Researcher: This site mixes charged side chains, hydrophobic patches and exposed backbone, so an antibody has to bury surface without stranding polar groups. The target is a DUF2442 domain-containing protein from Bacteroidales.

Target sequence: MAKEGYWNIIPKIKKIVFPVRGKIGIVLVDGREIIMPISAFPSIKKVPVKERKNWYLTAGGFTWDSCPEVIHIEQVLGNFLKYRHES

Starting antibody Fv: VH: EVQLQQSGAELVRPGASVKLSCTASGFTVTDFAIHWVKQRPEQGLEWIGRISVKFGIIRYAPKFQDKATITADTSSNTAYLQLSSLTSEDTAVYYCTRRISPNNPALAYWGQGTTLTVSS VL: DIQMTQTTSSLSASLGDRVTISCRASQDIQDLLNWYQQKPDGTVKLLIYYASNLHSGVPSRFSGSGSGTDYSLTISNLEQEDIATYFCQQSSSLSLTFGGGTKVEIK

Modelled complex:
């Protein structure tokens, strides 16, 4: 019997959206949608509004050319044991 | 039409420096990062680095950090690759290239290549 | 850096053959894998991006497959113009790396 929820499902990013002012949305391939304050991510704040549509994937994450960091999905989910070396 | 036109072949002595150019048409070097790629027959293709003029960000592969300097001149719509302290290992064809779109980093547009020969 | 390995450096095949070229990454690259064709004259073209998406203008006899660390490029019906060297390349990290290339020749 499969367990309820997203047990052992590797989170994969489908797309990045900005659903309302001050928020970023990470849409996953598995159907989850994670909406978070941009204020939690100082590096995303450095992305000009006109450049927000120009995101692209990295392994386990996403970024922009204007973003100083790669934003990893484990960082979004709060799982720092899997993500240790980004700064 | 997007095009990248590279400078002609170079023959240089060991220890010298050289500056290769890549002139864009159909887009501005301000709007798209320009990548540089080295090719030696026995070592295949090697990514050297990229310049994002719009954001003032230059990134190098670790191997090329002390060898290459990537710059651009927006008034001439041209990117440059400078190689210093040349040795025979720098003999190669050098390509400039650009991604498909800001959202797709696959390198779809390639210059014709510039042959650099370092000969004593 | 992520190492990309193409263990077959050259292969020979007949016109009309199905040719498969393999590429292995040193770690999971989550389908962020591109394929390039370099003709003998040095011309480089993008064939496949994101492991399996055919780039505009590329003949449909080319296809890409794989996931994780193991990827393949297939030419379903080899033509004379397909004589070239084929490179895989990962864009999963900001430091891009290429495979060593696989040269395809006609018998």
């Amino acid at each position: 019997m499969a367990k309820e929820g997203y047990w052992n499902i590797i989170p994969k990013i489908k797309k990045i959206v900005f659903p309302v002012r001050g928020k970023i949305g990470i849409v996953l391939v598995d159907g989850r949608e994670i909406i978070m304050p941009i204020s939690a991510f100082p590096s995303i704040k450095k992305v000009p509004v006109k450049e927000r549509k120009n995101w692209y994937l990295t392994a386990g994450g996403f970024t922009w050319d204007s973003c100083p960091e790669v934003i990893h999905i484990e960082q979004v989910l709060g799982n720092f044991l899997k993500y240790r070396h980004e700064s | 039409e997007v095009q990248l036109q590279q400078s002609g072949a170079e023959l240089v002595r060991p220890g010298a420096s050289v500056k290769l150019s890549c002139t864009a048409s159909g887009f501005t070097v301000t709007d798209f990062a320009i990548h540089w790629v080295k090719q030696r027959p026995e070592q295949g293709l090697e990514w050297i680095g990229r310049i994002s003029v719009k954001f003032g960000i230059i990134r190098y592969a670790p191997k090329f950090q002390d060898k290459a300097t990537i710059t651009a001149d927006t008034s001439s719509n041209t990117a440059y690759l400078q190689l210093s302290s040349l040795t025979s290992e720098d003999t190669a064809v050098y390509y400039c290239t650009r991604r498909i779109s800001p959202n797709n980093p696959a390198l779809a547009y390639w210059g014709q290549g510039t042959t650099l020969t370092v000969s004593s | 850096d992520i190492q990309m390995t193409q263990t077959t450096s050259s292969l020979s095949a007949s016109l009309g053959d199905r040719v498969t070229i393999s590429c292995r990454a040193s770690q999971d690259i989550q389908d962020l894998l591109n394929w390039y064709q370099q003709k003998p004259d040095g011309t480089v073209k993008l064939l496949i991006y994101y492991a399996s998406n055919l780039h505009s203008g590329v003949p449909s006899r080319f296809s890409g497959s794989g996931s994780g660390t193991d990827y393949s490029l297939t030419i379903s019906n080899l033509e004379q113009e397909d004589i070239a060297t084929y490179f895989c390349q990962q864009s999963s990290s900001l430091s891009l790396t290429f495979g060593g290339g696989t040269k395809v020749e006609i018998k």

Modeller: The structures here are computed, so every effect on binding is a prediction, not a measurement. Numbering is sequential along each chain. HC and LC mark the antibody's heavy and light chains, and unmarked residues belong to the target. Initially, HC R50 and HC R99 form salt bridges with D65, the third HC loop lies along K53 to Y56, and the LC covers L57 to G60.

Researcher: LC S92 rests against A59, and their backbones share a hydrogen bond. What does LC S92→A do?

Modeller: It is predicted to improve binding and becomes the parent sequence for the next step. Alanine keeps both interactions, while LC Y50 loses touch with L57. The hydroxyl appears dispensable, though the contacts don't explain the gain.

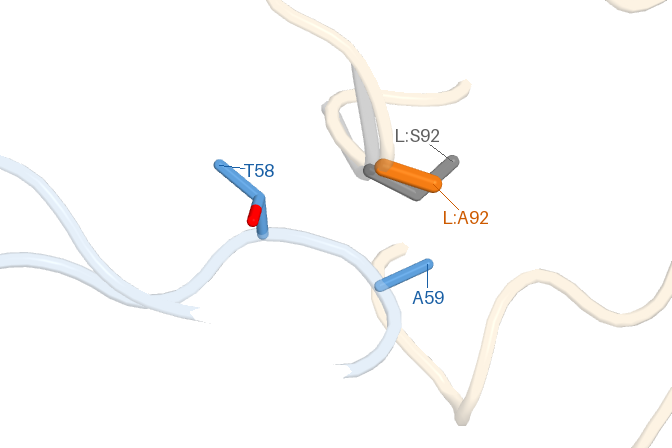
LC S92→A beside T58 and A59, with the old side chain gray, the new one orange and target residues blue. Throughout, dashed lines are the polar contacts of just the one model drawn; the text counts only contacts that most of the models share.

Researcher: HC N103 touches N54 and hydrogen-bonds to the backbone of K53 and W55. How about HC N103→Y?

Modeller: That is predicted to be severely damaging, so asparagine stays. The tyrosine has no reliable modelled placement. A bulky ring probably cannot reproduce a compact amide's bonds to the backbone.

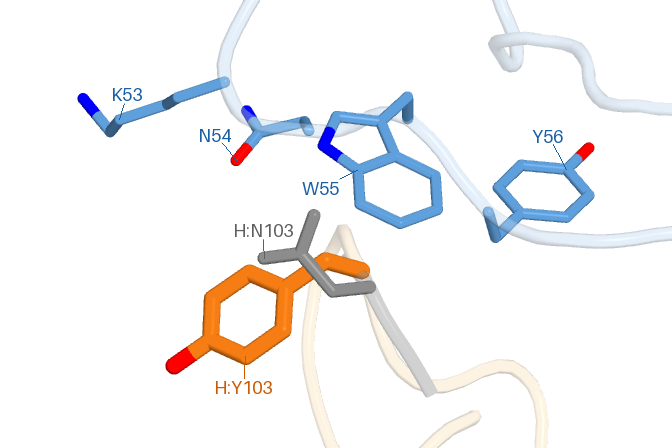
HC N103→Y with K53, N54, W55 and Y56.

Researcher: HC K54 forms a salt bridge with E51, and LC I29 only grazes A59. What about HC K54→Y + LC I29→W?

Modeller: The pair underperforms badly in silico and is dropped. Tyrosine finds no stable partner. Tryptophan reaches G60 and I73, but LC Q30 and LC A92 lose their backbone hydrogen bonds. The indole may displace the LC loops, although the lost salt bridge could also matter.

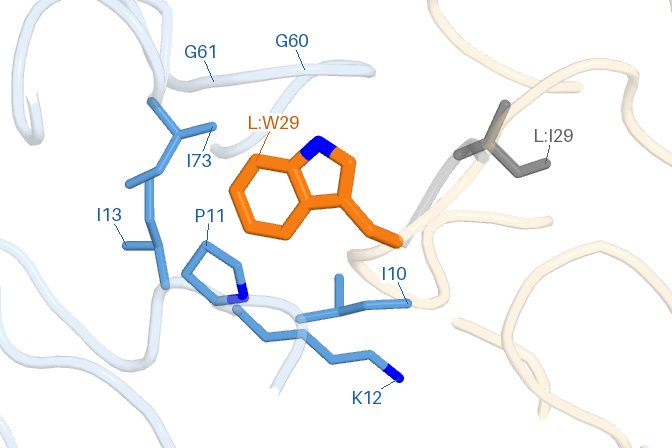
LC I29→W near K12, G60 and I73, with the old binder overlaid on the new pose.

Researcher: HC R99 pairs with D65 and touches Y56, while LC Q30 meets A59 and bonds to the G60 backbone. And HC R99→K + LC Q30→L?

Modeller: This version is predicted to bind far more weakly, leaving the parent sequence unchanged. Lysine keeps the salt bridge but loses Y56, and leucine keeps A59 but loses the hydrogen bond. Arginine's flat guanidinium may suit the aromatic neighbour, but either replacement could be responsible.

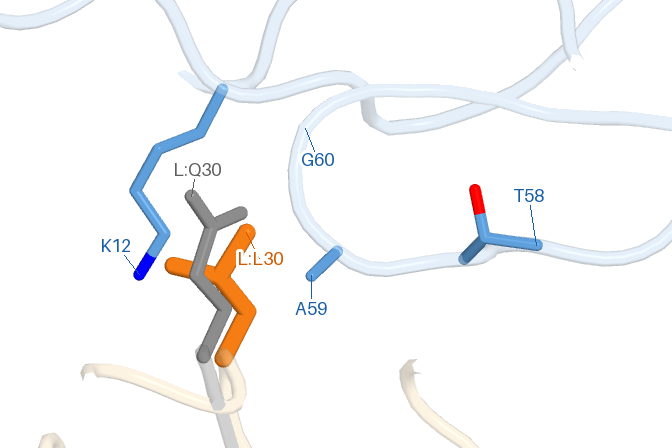
LC Q30→L with K12, T58, A59 and G60.

Researcher: HC P105 lies against Y56, and LC D31 brushes K12. What happens with HC P105→R + LC D31→I?

Modeller: Together they are predicted to be advantageous, and both are carried forward. Arginine retains Y56 and adds a hydrogen bond to the L57 backbone, while isoleucine makes no lasting target contact. HC S52 also engages D65 now. Arginine's reach is a plausible explanation, though its effect isn't isolated.

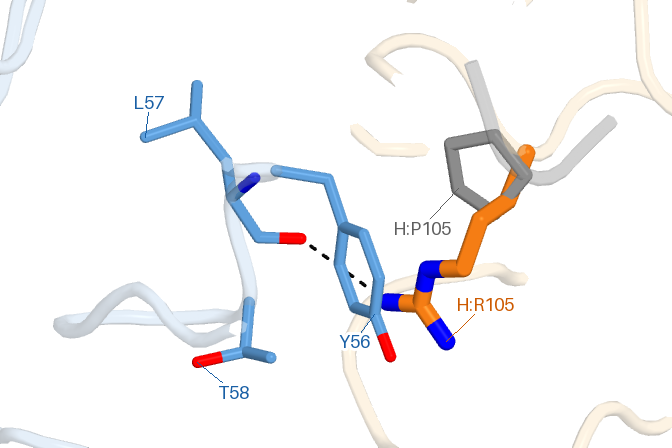
HC P105→R beside Y56, L57 and T58.

Researcher: HC I57 contacts S66, and LC Q30 still holds A59 and G60. How does HC I57→L + LC Q30→E fare?

Modeller: It is predicted to be tolerated, without a gain, so neither is kept. Leucine still touches S66, and glutamate preserves both glutamine interactions. Similar sizes probably allow a similar fit.

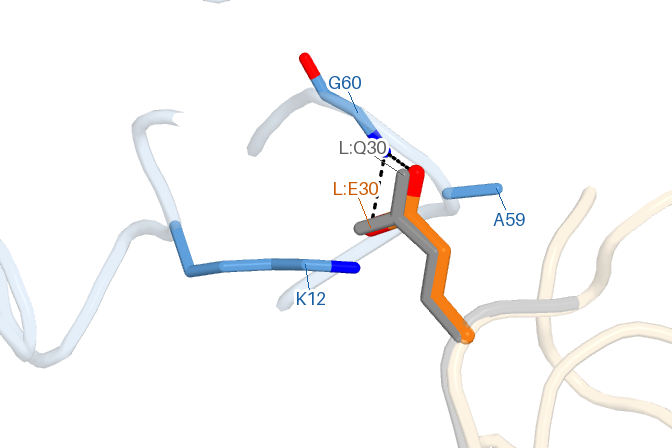
LC Q30→E near K12, A59 and G60.

Researcher: HC S52 touches and hydrogen-bonds to D65, with HC I57 on neighbouring S66. What of HC S52→N + HC I57→V?

Modeller: The combination outperforms in silico and becomes the parent sequence. Asparagine keeps the bond to D65, and valine touches both D65 and S66. HC F55 trades S66 for K50, and HC R105 loses its L57 bond. A longer donor beside a shorter hydrophobic residue may fit around D65 more snugly, but I can't divide the credit.

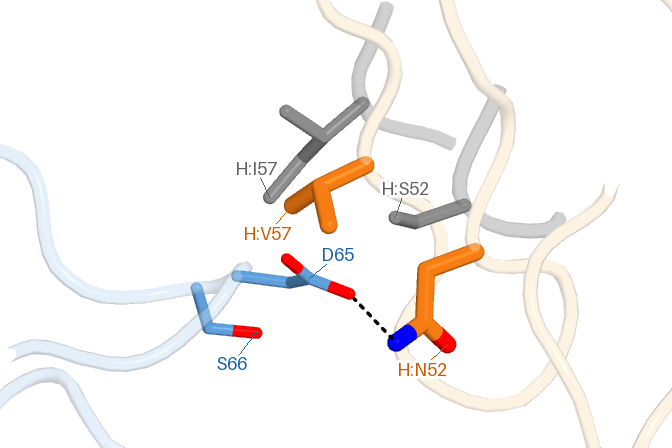
HC S52→N + HC I57→V with D65 and S66.

Researcher: Back at HC N103, which bonds to the K53 and W55 backbone, what does HC N103→L do?

Modeller: It is predicted to impair binding and is set aside. Leucine sits against N54 and W55 but cannot make those hydrogen bonds. Since it is close to asparagine in size, the amide chemistry itself seems to matter.

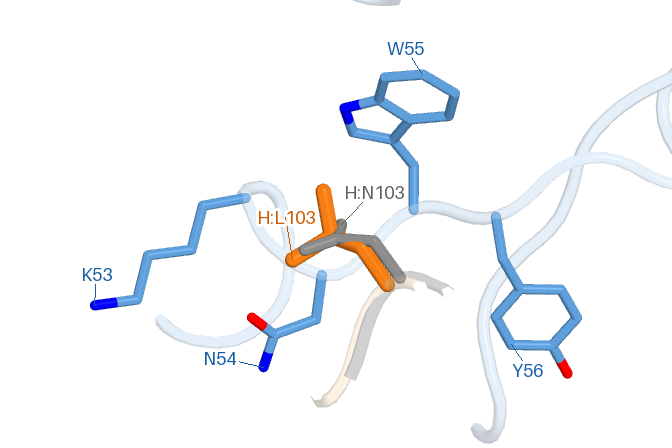
HC N103→L with K53, N54, W55 and Y56.

Researcher: HC N52 donates a hydrogen bond to D65. How about HC N52→K?

Modeller: The lysine variant is predicted to bind more weakly, so asparagine remains. Lysine gains a salt bridge with D65 and a hydrogen bond to Y56, but HC F55 leaves K50 and HC V57 leaves S66. With two arginines already at D65, another long cation may crowd the site.

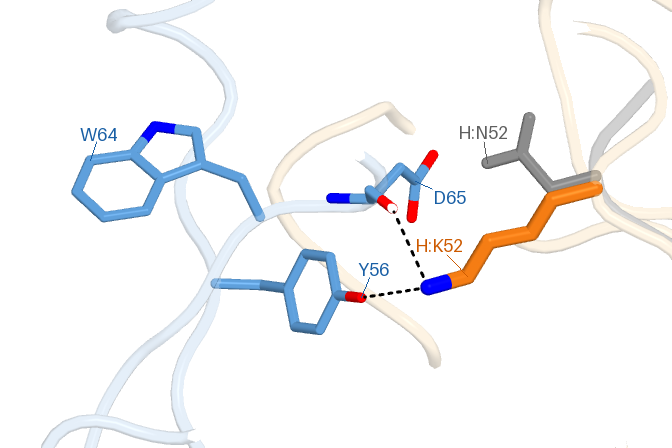
HC N52→K near Y56, W64 and D65, with the old binder overlaid on the new pose.

Researcher: LC L94 leans on V70. What about LC L94→P?

Modeller: The prediction is essentially unchanged, and leucine stays. Proline also reaches V70, suggesting that either nonpolar side chain can cover this patch.

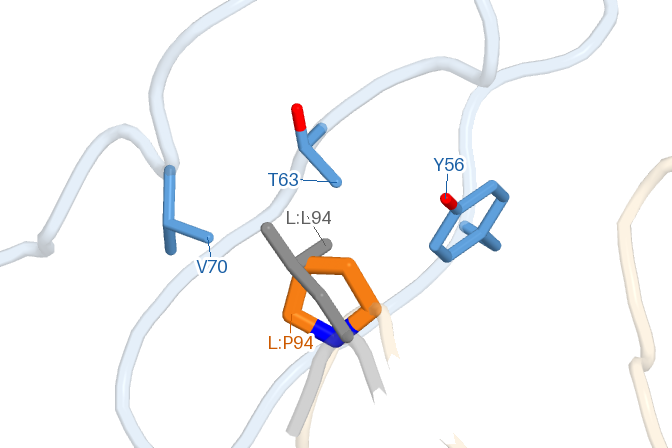
LC L94→P with Y56, T63 and V70.

Researcher: HC N52 bonds to D65, and HC R105 lies on Y56. What follows from HC N52→S + HC R105→P?

Modeller: Restoring these starting residues is predicted to be highly damaging, and the parent sequence stands. Proline still meets Y56, but serine scarcely reaches D65, and HC R50 and HC V57 pack less closely there. The fit around D65 seems to loosen, though the loss could come from either position or both.

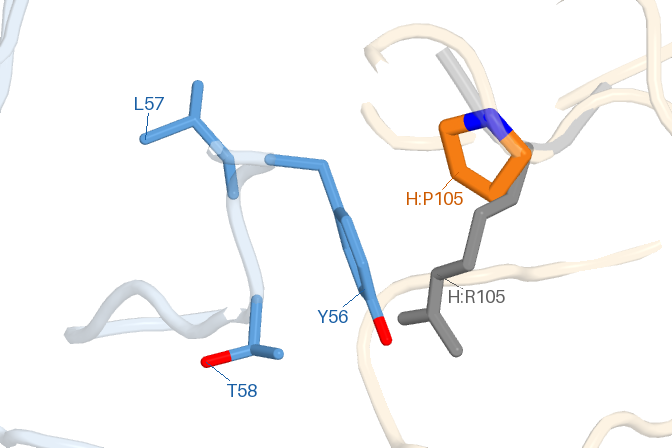
HC R105→P beside Y56, L57 and T58.

Researcher: HC P102 rests on N54. And HC P102→E?

Modeller: It is predicted to be neutral and isn't adopted. Glutamate maintains the N54 contact while bringing a like charge near D65. Nearby arginines may offset the repulsion.

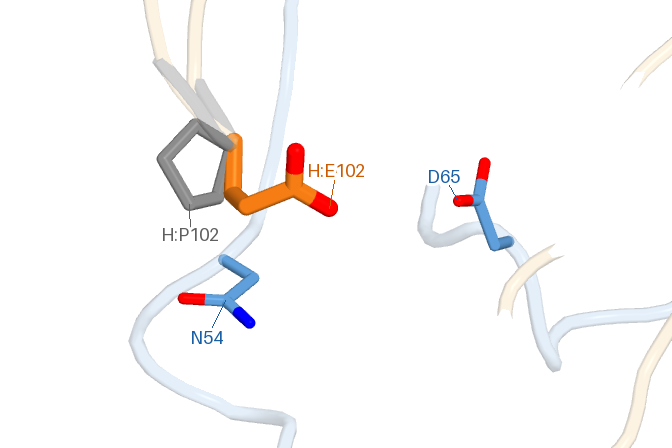
HC P102→E with N54 and D65.

Researcher: LC Q30 has its A59 contact and G60 hydrogen bond. What does LC Q30→M do?

Modeller: Methionine performs about equally in silico, so glutamine remains. A59 stays covered, but the hydrogen bond disappears. That bond therefore looks optional, which casts suspicion on HC R99→K in the earlier pair, although branched leucine might fit less well than methionine.

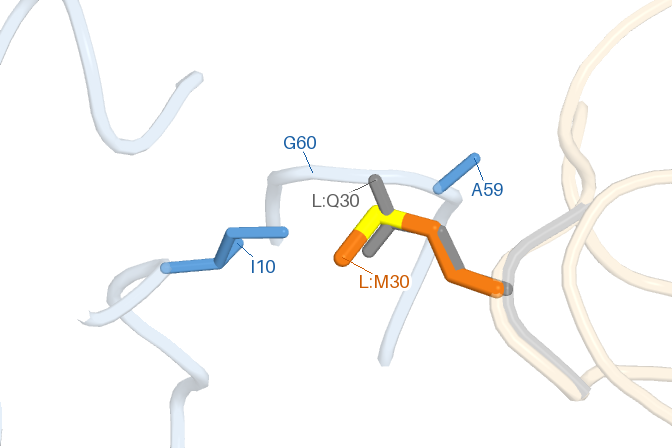
LC Q30→M near I10, A59 and G60.

Researcher: HC F55 spans P48, K50 and E51, while HC R105 contacts Y56. How does HC F55→I + HC R105→N fare?

Modeller: It is predicted to impair binding sharply and is discarded. Isoleucine keeps E51 but exchanges P48 and K50 for D65 and S66. Asparagine still touches Y56. Both side chains are smaller, so lost coverage is a likely cause, without singling out either.

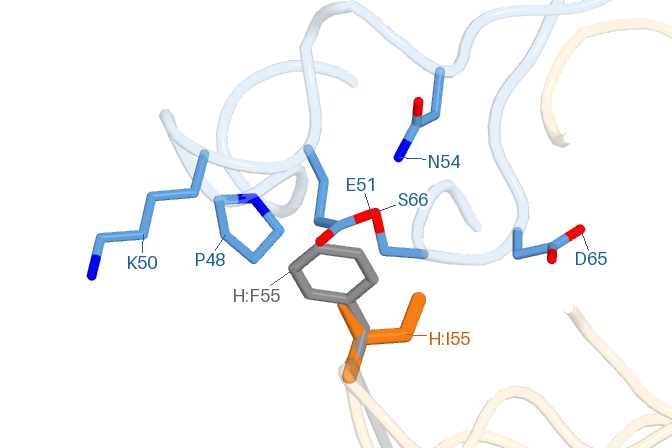
HC F55→I with P48, K50, E51, N54, D65 and S66.

Researcher: HC P102 sits on N54, and LC S91 makes only glancing contact with L57. What about HC P102→R + LC S91→G?

Modeller: This pair underperforms in silico and isn't retained. Both local contacts look much as before, while HC F55 loses K50 and HC V57 loses S66. Removing proline and introducing glycine could loosen the loops, but the contacts give no clear cause.

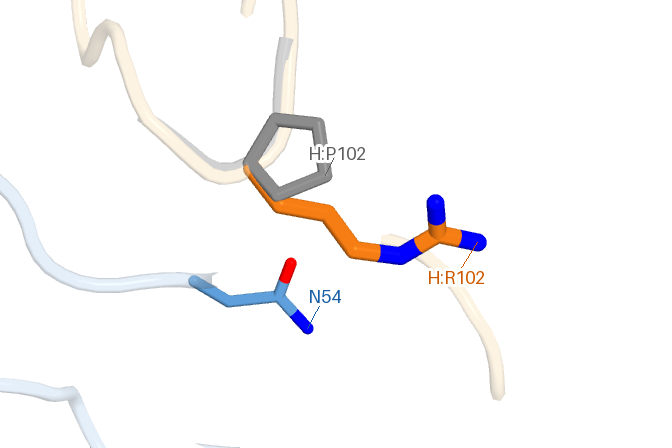
HC P102→R beside N54.

Researcher: HC V57 touches D65 and S66, and LC L32 covers L57 and T58. What happens with HC V57→I + LC L32→F?

Modeller: The result is predicted to bind more weakly, so both are left out. Phenylalanine adds A59, but isoleucine loses D65 and HC F55 loses K50. The extra bulk at either position may shift the fit unfavourably.

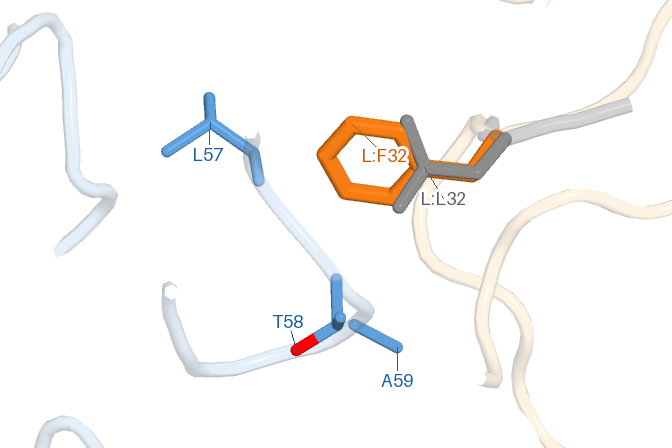
LC L32→F with L57, T58 and A59.

Researcher: Which design comes out best overall?

Modeller: The one carrying HC S52→N + HC I57→V + HC P105→R + LC D31→I + LC S92→A. It far outperforms the starting antibody in silico, and its interface is modelled with confidence.

Final sequence: VH: EVQLQQSGAELVRPGASVKLSCTASGFTVTDFAIHWVKQRPEQGLEWIGRINVKFGVIRYAPKFQDKATITADTSSNTAYLQLSSLTSEDTAVYYCTRRISPNNRALAYWGQGTTLTVSS VL: DIQMTQTTSSLSASLGDRVTISCRASQDIQILLNWYQQKPDGTVKLLIYYASNLHSGVPSRFSGSGSGTDYSLTISNLEQEDIATYFCQQSASLSLTFGGGTKVEIK

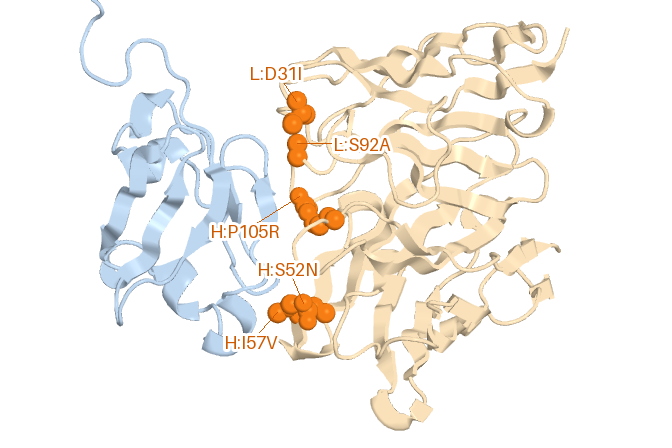
The final complex, with the target pale blue, the binder pale orange and side chains that differ from the start as orange spheres.

Researcher: So what does this target want from a binder?

Modeller: The predictions favor surrounding D65 with arginines at HC 50 and HC 99, a neutral hydrogen-bond donor at HC 52 and a small hydrophobic residue at HC 57. They also favor asparagine at HC 103 for the exposed K53 and W55 backbone. An aromatic ring at HC 55 across P48, K50 and E51, and arginine at HC 105 against Y56, look useful, though the evidence comes from paired replacements.

On the LC, they favor alanine at LC 92, backbone-bonded to A59, and leucine at LC 32 over L57 and T58. LC 30, LC 94 and HC 102 allow some variety. Avoid swapping the HC 103 amide for a hydrophobic group or adding lysine at HC 52, and be cautious with large rings at LC 29 and LC 32. Here, an extra contact or salt bridge does not guarantee tighter predicted binding.